Target: a MerR HTH family regulatory protein from an unclassified Streptomyces, possibly one domain of it: MDLSDLQSRLWTAQEAAEAAGVEPNTVRNWKYRGHLPQARTESGRPMTTPAGQPLFRATDVIRAERTTRARARRTYGMPATTTV

Starting nanobody, numbered sequentially along the chain: QVQLVESGGGLVQAGGSLRLSCVVSGSISDFFSIGWYRQAPGKQRELVAAIVGRNRTEYVDSVKGRFTISKDNAKKTVYLQMNSLKPEDTADYFCNLAPLENLRPQVWGQGTQVTVSS

This is the structural model for those sequences.
């Protein structure tokens, strides 16, 4: 296990939810609303687990969380989740 | 500038426990992975455990079930609870902070020695 490739790391919705501090359904909603693209190969094929679950790039997940948090704060005044 | 200070190492008998602490100081706006590496004499440094983002934890297989990584955001501290220690866990343990999405360099602590006697 090596963290040197974190920027290229691929996550399922469950793994993305854990890293982002949200529920898996929130990650699926990000995808549905266009905030979180599914990862693609260089040839453009959507990336999935062998079972067919969509995979997401860690950097895209982090960006989706930041974008969604900023919109929630601006629109509804809800406090953002605290991070270290 | 970010600094990492480890503590909690020492000499312990096999089967014993230690808790390592890593205090993070300085200005941190966007870090997504923090954890522990270890290096035994003559070996390459290896990942032990990390918190990736907010709540995702990852462990090397050899420590699963024995070590637990956790954090206290109010104290800006990351802990490694090491139970059921074995002589092969003997190493210098280093705290590491790695940004997930930018080119800023990783930050390393100075290390804290853990020695497990048989």
């Amino acid at each position: 296990m090596d963290l040197s490739d974190l920027q290229s790391r691929l996550w399922t919705a469950q793994e993305a939810a854990e890293a982002a501090g949200v529920e898996p359904n929130t990650v699926r909603n990000w995808k549905y609303r266009g905030h979180l693209p599914q990862a693609r190969t260089e040839s453009g094929r959507p990336m999935t687990t062998p079972a067919g679950q969509p995979l997401f790039r860690a950097t895209d997940v982090i960006r989706a969380e930041r974008t969604t948090r900023a919109r929630a704060r601006r629109t509804y005044g809800m406090p953002a989740t605290t991070t270290v | 500038q970010v600094q990492l200070v480890e503590s909690g190492g020492g000499l312990v008998q096999a089967g014993g426990s230690l808790r390592l602490s890593c205090v993070v100081s300085g200005s941190i706006s966007d870090f997504f992975s923090i954890g522990w590496y270890r290096q035994a004499p003559g070996k390459q440094r290896e990942l032990v455990a990390a918190i990736v983002g907010r709540n995702r934890t990852e462990y090397v297989d050899s420590v699963k079930g024995r070590f637990t990584i956790s954090k206290d955001n109010a104290k800006k501290t990351v802990y490694l609870q090491m139970n059921s220690l074995k002589p092969e866990d003997t190493a210098d343990y280093f705290c590491n902070l790695a940004p997930l999405e930018n080119l800023r360099p990783q930050v390393w602590g100075q290390g804290t020695q853990v020695t497990v006697s048989s």

All structures and effects here come from computational predictions, not measurements.

## Candidate 1

Q: Is V52→K/Y59→L predicted to improve or worsen binding?

A: Worsen it greatly. In the binder's CDR2, V52 rests against target W11, while Y59 makes no lasting contact. The variant cannot be placed reliably, so its contacts offer no explanation, though burying a charged lysine could be costly.

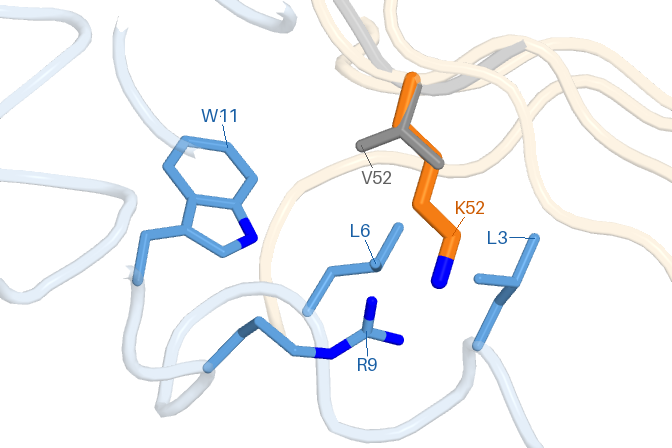
V52→K overlaid on the earlier pose near target L3, L6, R9 and W11, with the old side chain gray, the new orange and the target blue. Throughout, dashed lines are the polar contacts of just the one model drawn; a bond that most other predictions lack is treated as absent in the text.

## Candidate 2

Q: Is the F32→I/L100→A/E101→S variant a stronger binder in the prediction?

A: No, weaker. In CDR1, I32 gains contact with target L6, T59 and I62. But shrinking the CDR3 pair sacrifices L100's packing against target L6 and I62 and E101's salt bridge to target R66, which probably outweighs that gain.

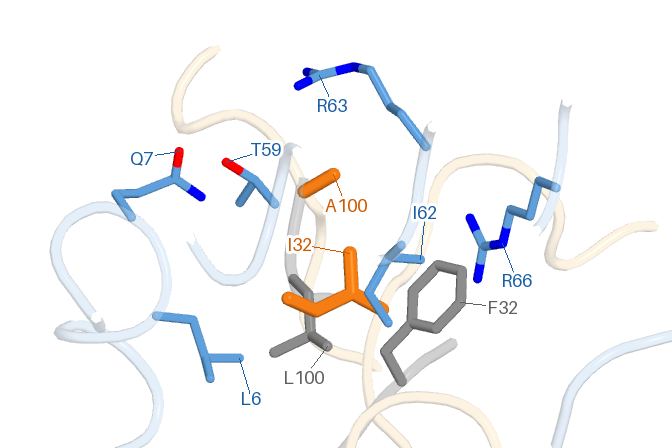
F32→I and L100→A near target L6, T59, I62 and R66.

## Candidate 3

Q: Would G53→M/L100→W be expected to bind more weakly or strongly than the running best?

A: Much more strongly, and it becomes the running best. G53 only grazed target A19, whereas M53 nestles against target W11, A19, A20, V61, I62 and E65, plausibly filling a largely hydrophobic hollow. W100 lies against target I62, R63 and R66. The pose also shifts, and neither replacement can take sole credit.

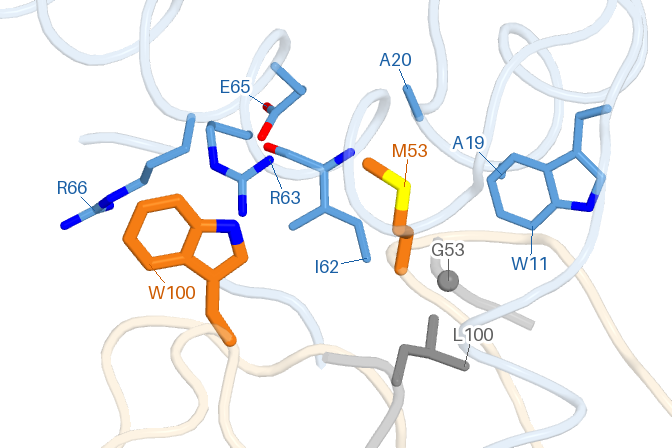
G53→M and L100→W near target W11, A19, I62 and R66.

## Candidate 4

Q: Does D30→G/S33→T/W100→L improve or worsen predicted binding?

A: It improves it, and all three carry forward. The restored L100 contacts target Q7, A58, T59 and I62, and its backbone hydrogen-bonds to that glutamine. G30 gives up salt bridges to target R66 and R69, while T33, like serine, only brushes the target. Tryptophan at 100 therefore seems dispensable.

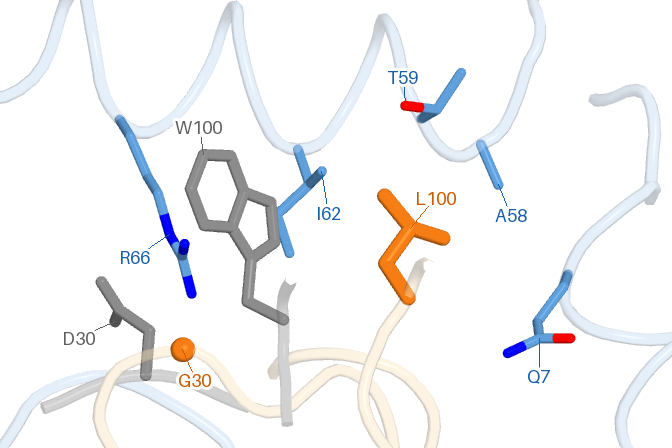
W100→L and D30→G near target Q7, I62 and R66, with the old binder overlaid on the new pose.

## Candidate 5

Q: Is the R56→Y/L100→M/E101→L variant modelled as a stronger binder?

A: No, far weaker. Y56 hydrogen-bonds to target R9 but cannot keep arginine's salt bridges to target E15 and E18. L101 loses a salt bridge to target R63, and M100 loses the backbone bond to target Q7. Removing charge pairs from both loops is a likely cause.

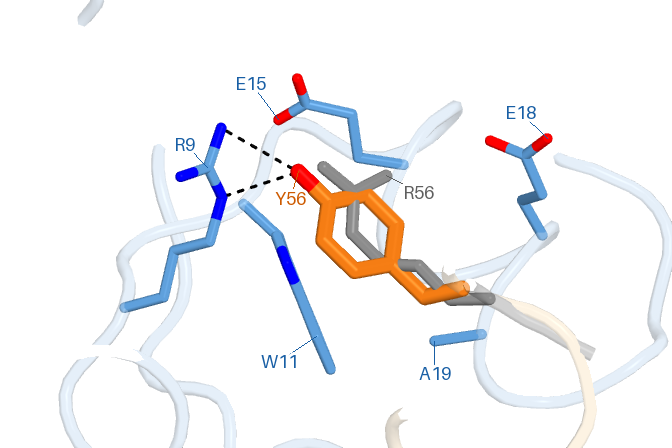
R56→Y near target R9, W11, E15 and E18.

## Candidate 6

Q: Would V52→L/A98→L weaken or strengthen modelled binding?

A: Weaken it sharply. L52 adds target L6 to its contact with W11, and L98 meets target L3 as alanine did. Yet the pose moves, and binder F32 loses target L6 and A58. The larger side chains may crowd a snug fit.

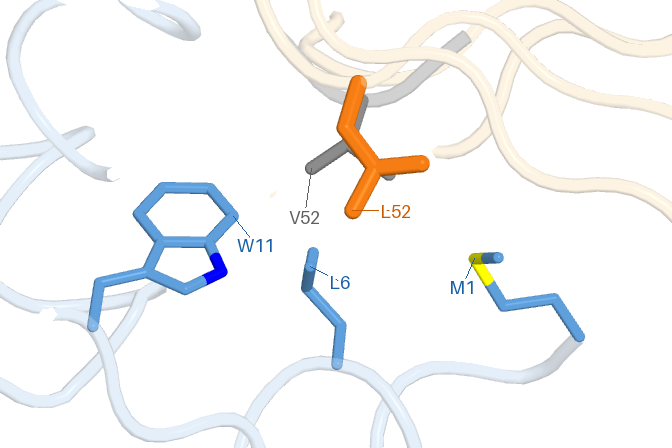
V52→L near target M1, L6 and W11.

## Candidate 7

Q: Is N55→R/E58→R expected to improve or worsen binding?

A: Worsen it considerably. R55 adds hydrogen bonds to the target backbone at E18 and V22. However, R58 forfeits glutamate's salt bridge to target R9 and its contact with target M1. Putting a positive charge where that arginine had an acidic partner is the likelier problem.

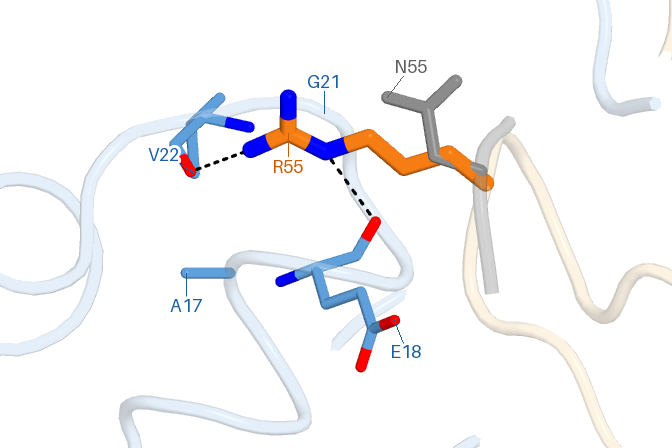
N55→R near target E18, G21 and V22.

## Candidate 8

Q: Is the F31→I/N55→R/R56→N variant predicted to bind more strongly?

A: No, much more weakly, with no dependable pose to inspect. F31 hardly met the target, while N55 bonded to target A19 through the backbone. Neutral asparagine cannot reproduce R56's salt bridges to target E15 and E18, which may contribute.

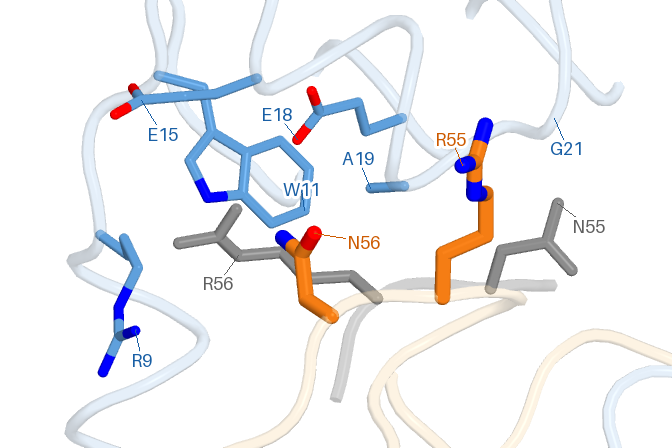
R56→N and N55→R near target E15, E18 and A19.

## Candidate 9

Q: Would G30→K/F31→L come out weaker or stronger than the running best in the prediction?

A: Far weaker. Both CDR1 positions touch the target lightly at most, before and after, so direct contacts explain little. Neighboring binder F32 does lose target L6, Q7 and A58, suggesting that the loop sits differently.

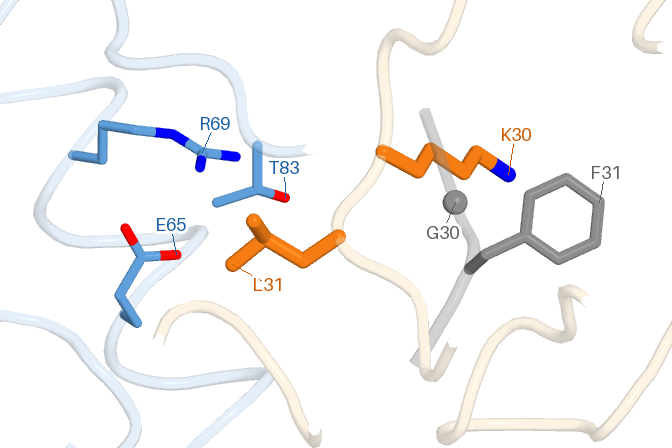
F31→L and G30→K near target E65, R69 and T83, with the old binder overlaid on the new pose.

## Candidate 10

Q: Does N55→H/E58→R help or hurt predicted binding?

A: It hurts badly, and the complex has no trustworthy arrangement. Reversing E58's charge again removes the acidic partner of target R9. That is a plausible shared cause with candidate 7, but both also replace binder N55.

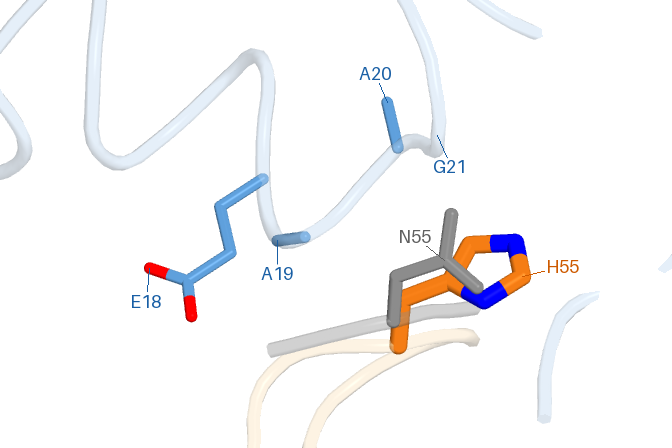
N55→H near target E18, A19, A20 and G21.

## Candidate 11

Q: Is the V52→K/L100→I variant a stronger binder, as modelled?

A: No, far weaker. As in candidate 1, lysine replaces the valine beside target W11 and no convincing pose emerges, casting suspicion on K52. Isoleucine, branching nearer the backbone, might also fit poorly where L100 met target Q7 and I62.

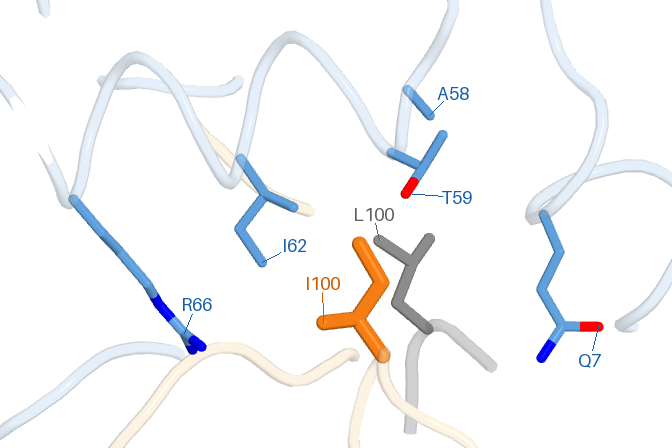
L100→I overlaid on the earlier pose near target Q7, T59 and I62.

## Candidate 12

Q: Would R54→G/R56→L be predicted to bind more weakly or strongly?

A: Much more weakly. R54 formed a salt bridge with target E65 and bonded to the target backbone at A19 and A20; glycine holds no lasting contact. L56 keeps only target A19, losing W11, E15 and E18. CDR2 probably surrenders too much of its grip.

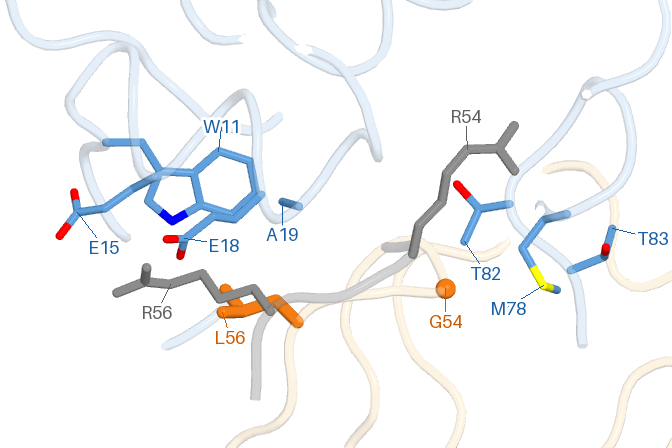
R54→G and R56→L near target W11, E15, E18 and A19.

## Candidate 13

Q: Does F31→Y/F32→S/R54→Y improve or worsen modelled binding?

A: It improves it, giving a new running best. Y54 keeps the backbone bond to target A19 and hydrogen-bonds to target E65 and R69, perhaps helped by removing arginine's repulsion with the latter. S32 trades phenylalanine's broad contacts for target I62, and Y31 makes no steady contact. Their separate contributions are unknown.

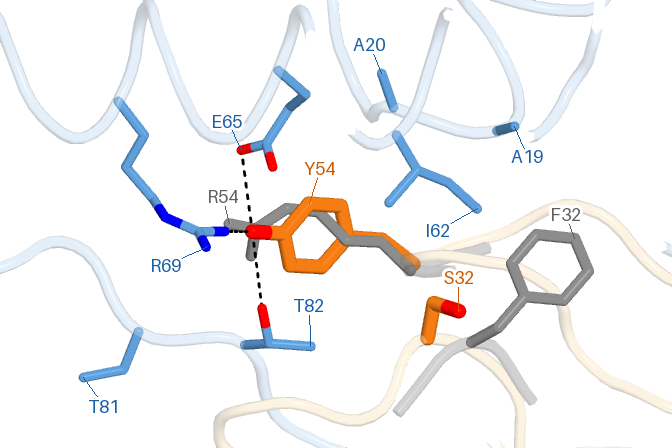
R54→Y and F32→S near target A19, I62, E65 and R69.

## Candidate 14

Q: Is the G30→A/Y54→K variant expected to be a stronger binder?

A: Yes, stronger, and both replacements are kept. The backbones of binder A30 and S29 now hydrogen-bond to target R66, possibly because alanine stiffens the loop. K54 loses tyrosine's side-chain contacts but retains the backbone bond to target A19, so the visible gain lies in CDR1.

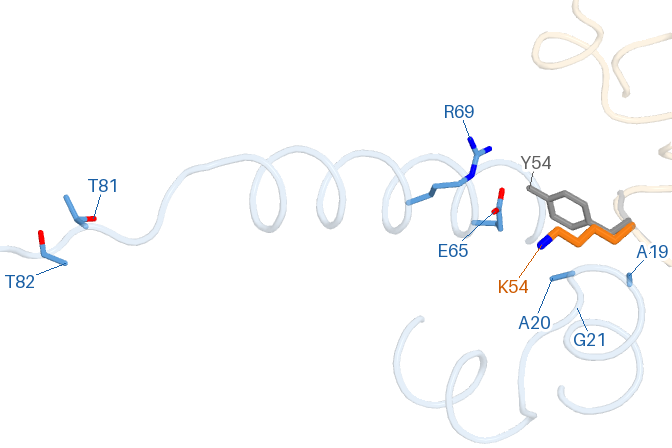
Y54→K near target A19, A20, E65 and R69.

## Candidate 15

Q: Would S32→Y/P99→L/Q106→E weaken or strengthen predicted binding?

A: Weaken it greatly. Y32 reaches target R66 as well as I62, but binder S29 loses its bond to that arginine. Positions 99 and 106 only skim the target either way. Tyrosine may displace CDR1, or losing proline may loosen CDR3; the contacts do not settle it.

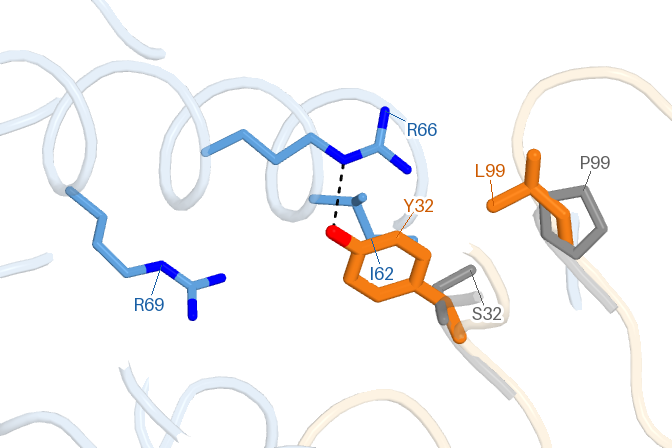
S32→Y and P99→L near target I62, R66 and R69.

## Candidate 16

Q: Is S29→F/K54→R predicted to improve or worsen binding?

A: Worsen it substantially. R54 keeps lysine's backbone bond to target A19. The pose shifts, however: F29 finds no steady partner, binder positions 29 and 30 both release target R66, and S32 leaves target I62. Since earlier running bests carried R54, bulky F29 is the likelier cause.

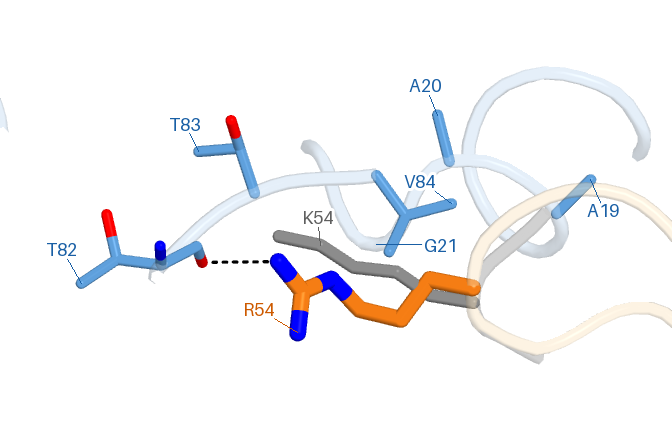
K54→R near target A19, A20 and G21.

## What the predictions favor

Candidate 14 is the overall best, with far stronger predicted binding than the start. It carries D30→A/F31→Y/F32→S/S33→T/G53→M/R54→K: QVQLVESGGGLVQAGGSLRLSCVVSGSISAYSTIGWYRQAPGKQRELVAAIVMKNRTEYVDSVKGRFTISKDNAKKTVYLQMNSLKPEDTADYFCNLAPLENLRPQVWGQGTQVTVSS

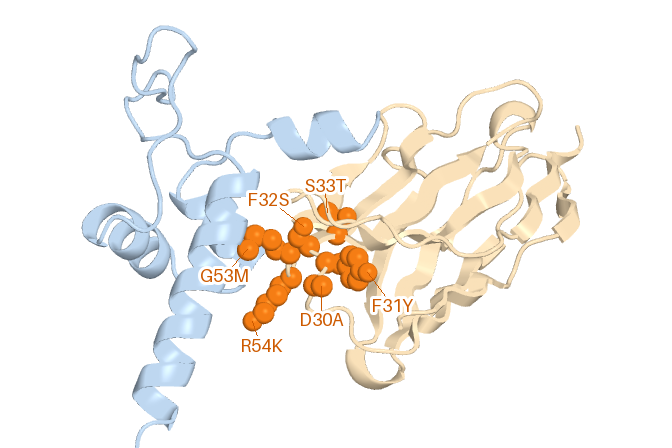
The final complex, with the target pale blue, the binder pale orange and side chains that differ from the start as orange spheres.

Because replacements always came in groups, single-position preferences remain inferences. The predictions favor a hydrophobic center: methionine at binder 53 among target W11, A19, A20, V61 and I62, compact valine at 52 against target W11, and leucine at 100 against target L3, L6, Q7 and I62.

Around it they favor complementary charges, pairing binder R56 with target E15, binder E58 with target R9, and binder E101 with target R66. Backbone hydrogen bonds secure the edges, from binder 54 and 55 to target A19, and from small residues at binder 29 and 30 to target R66. Position 54 accepts arginine, tyrosine or lysine, whereas every candidate replacing N55 fares worse.

They argue against enlarging or charging binder 52, reversing the charge at 58, neutralizing 56 or 101, and adding bulk at 29, 30 or 32 of the final design.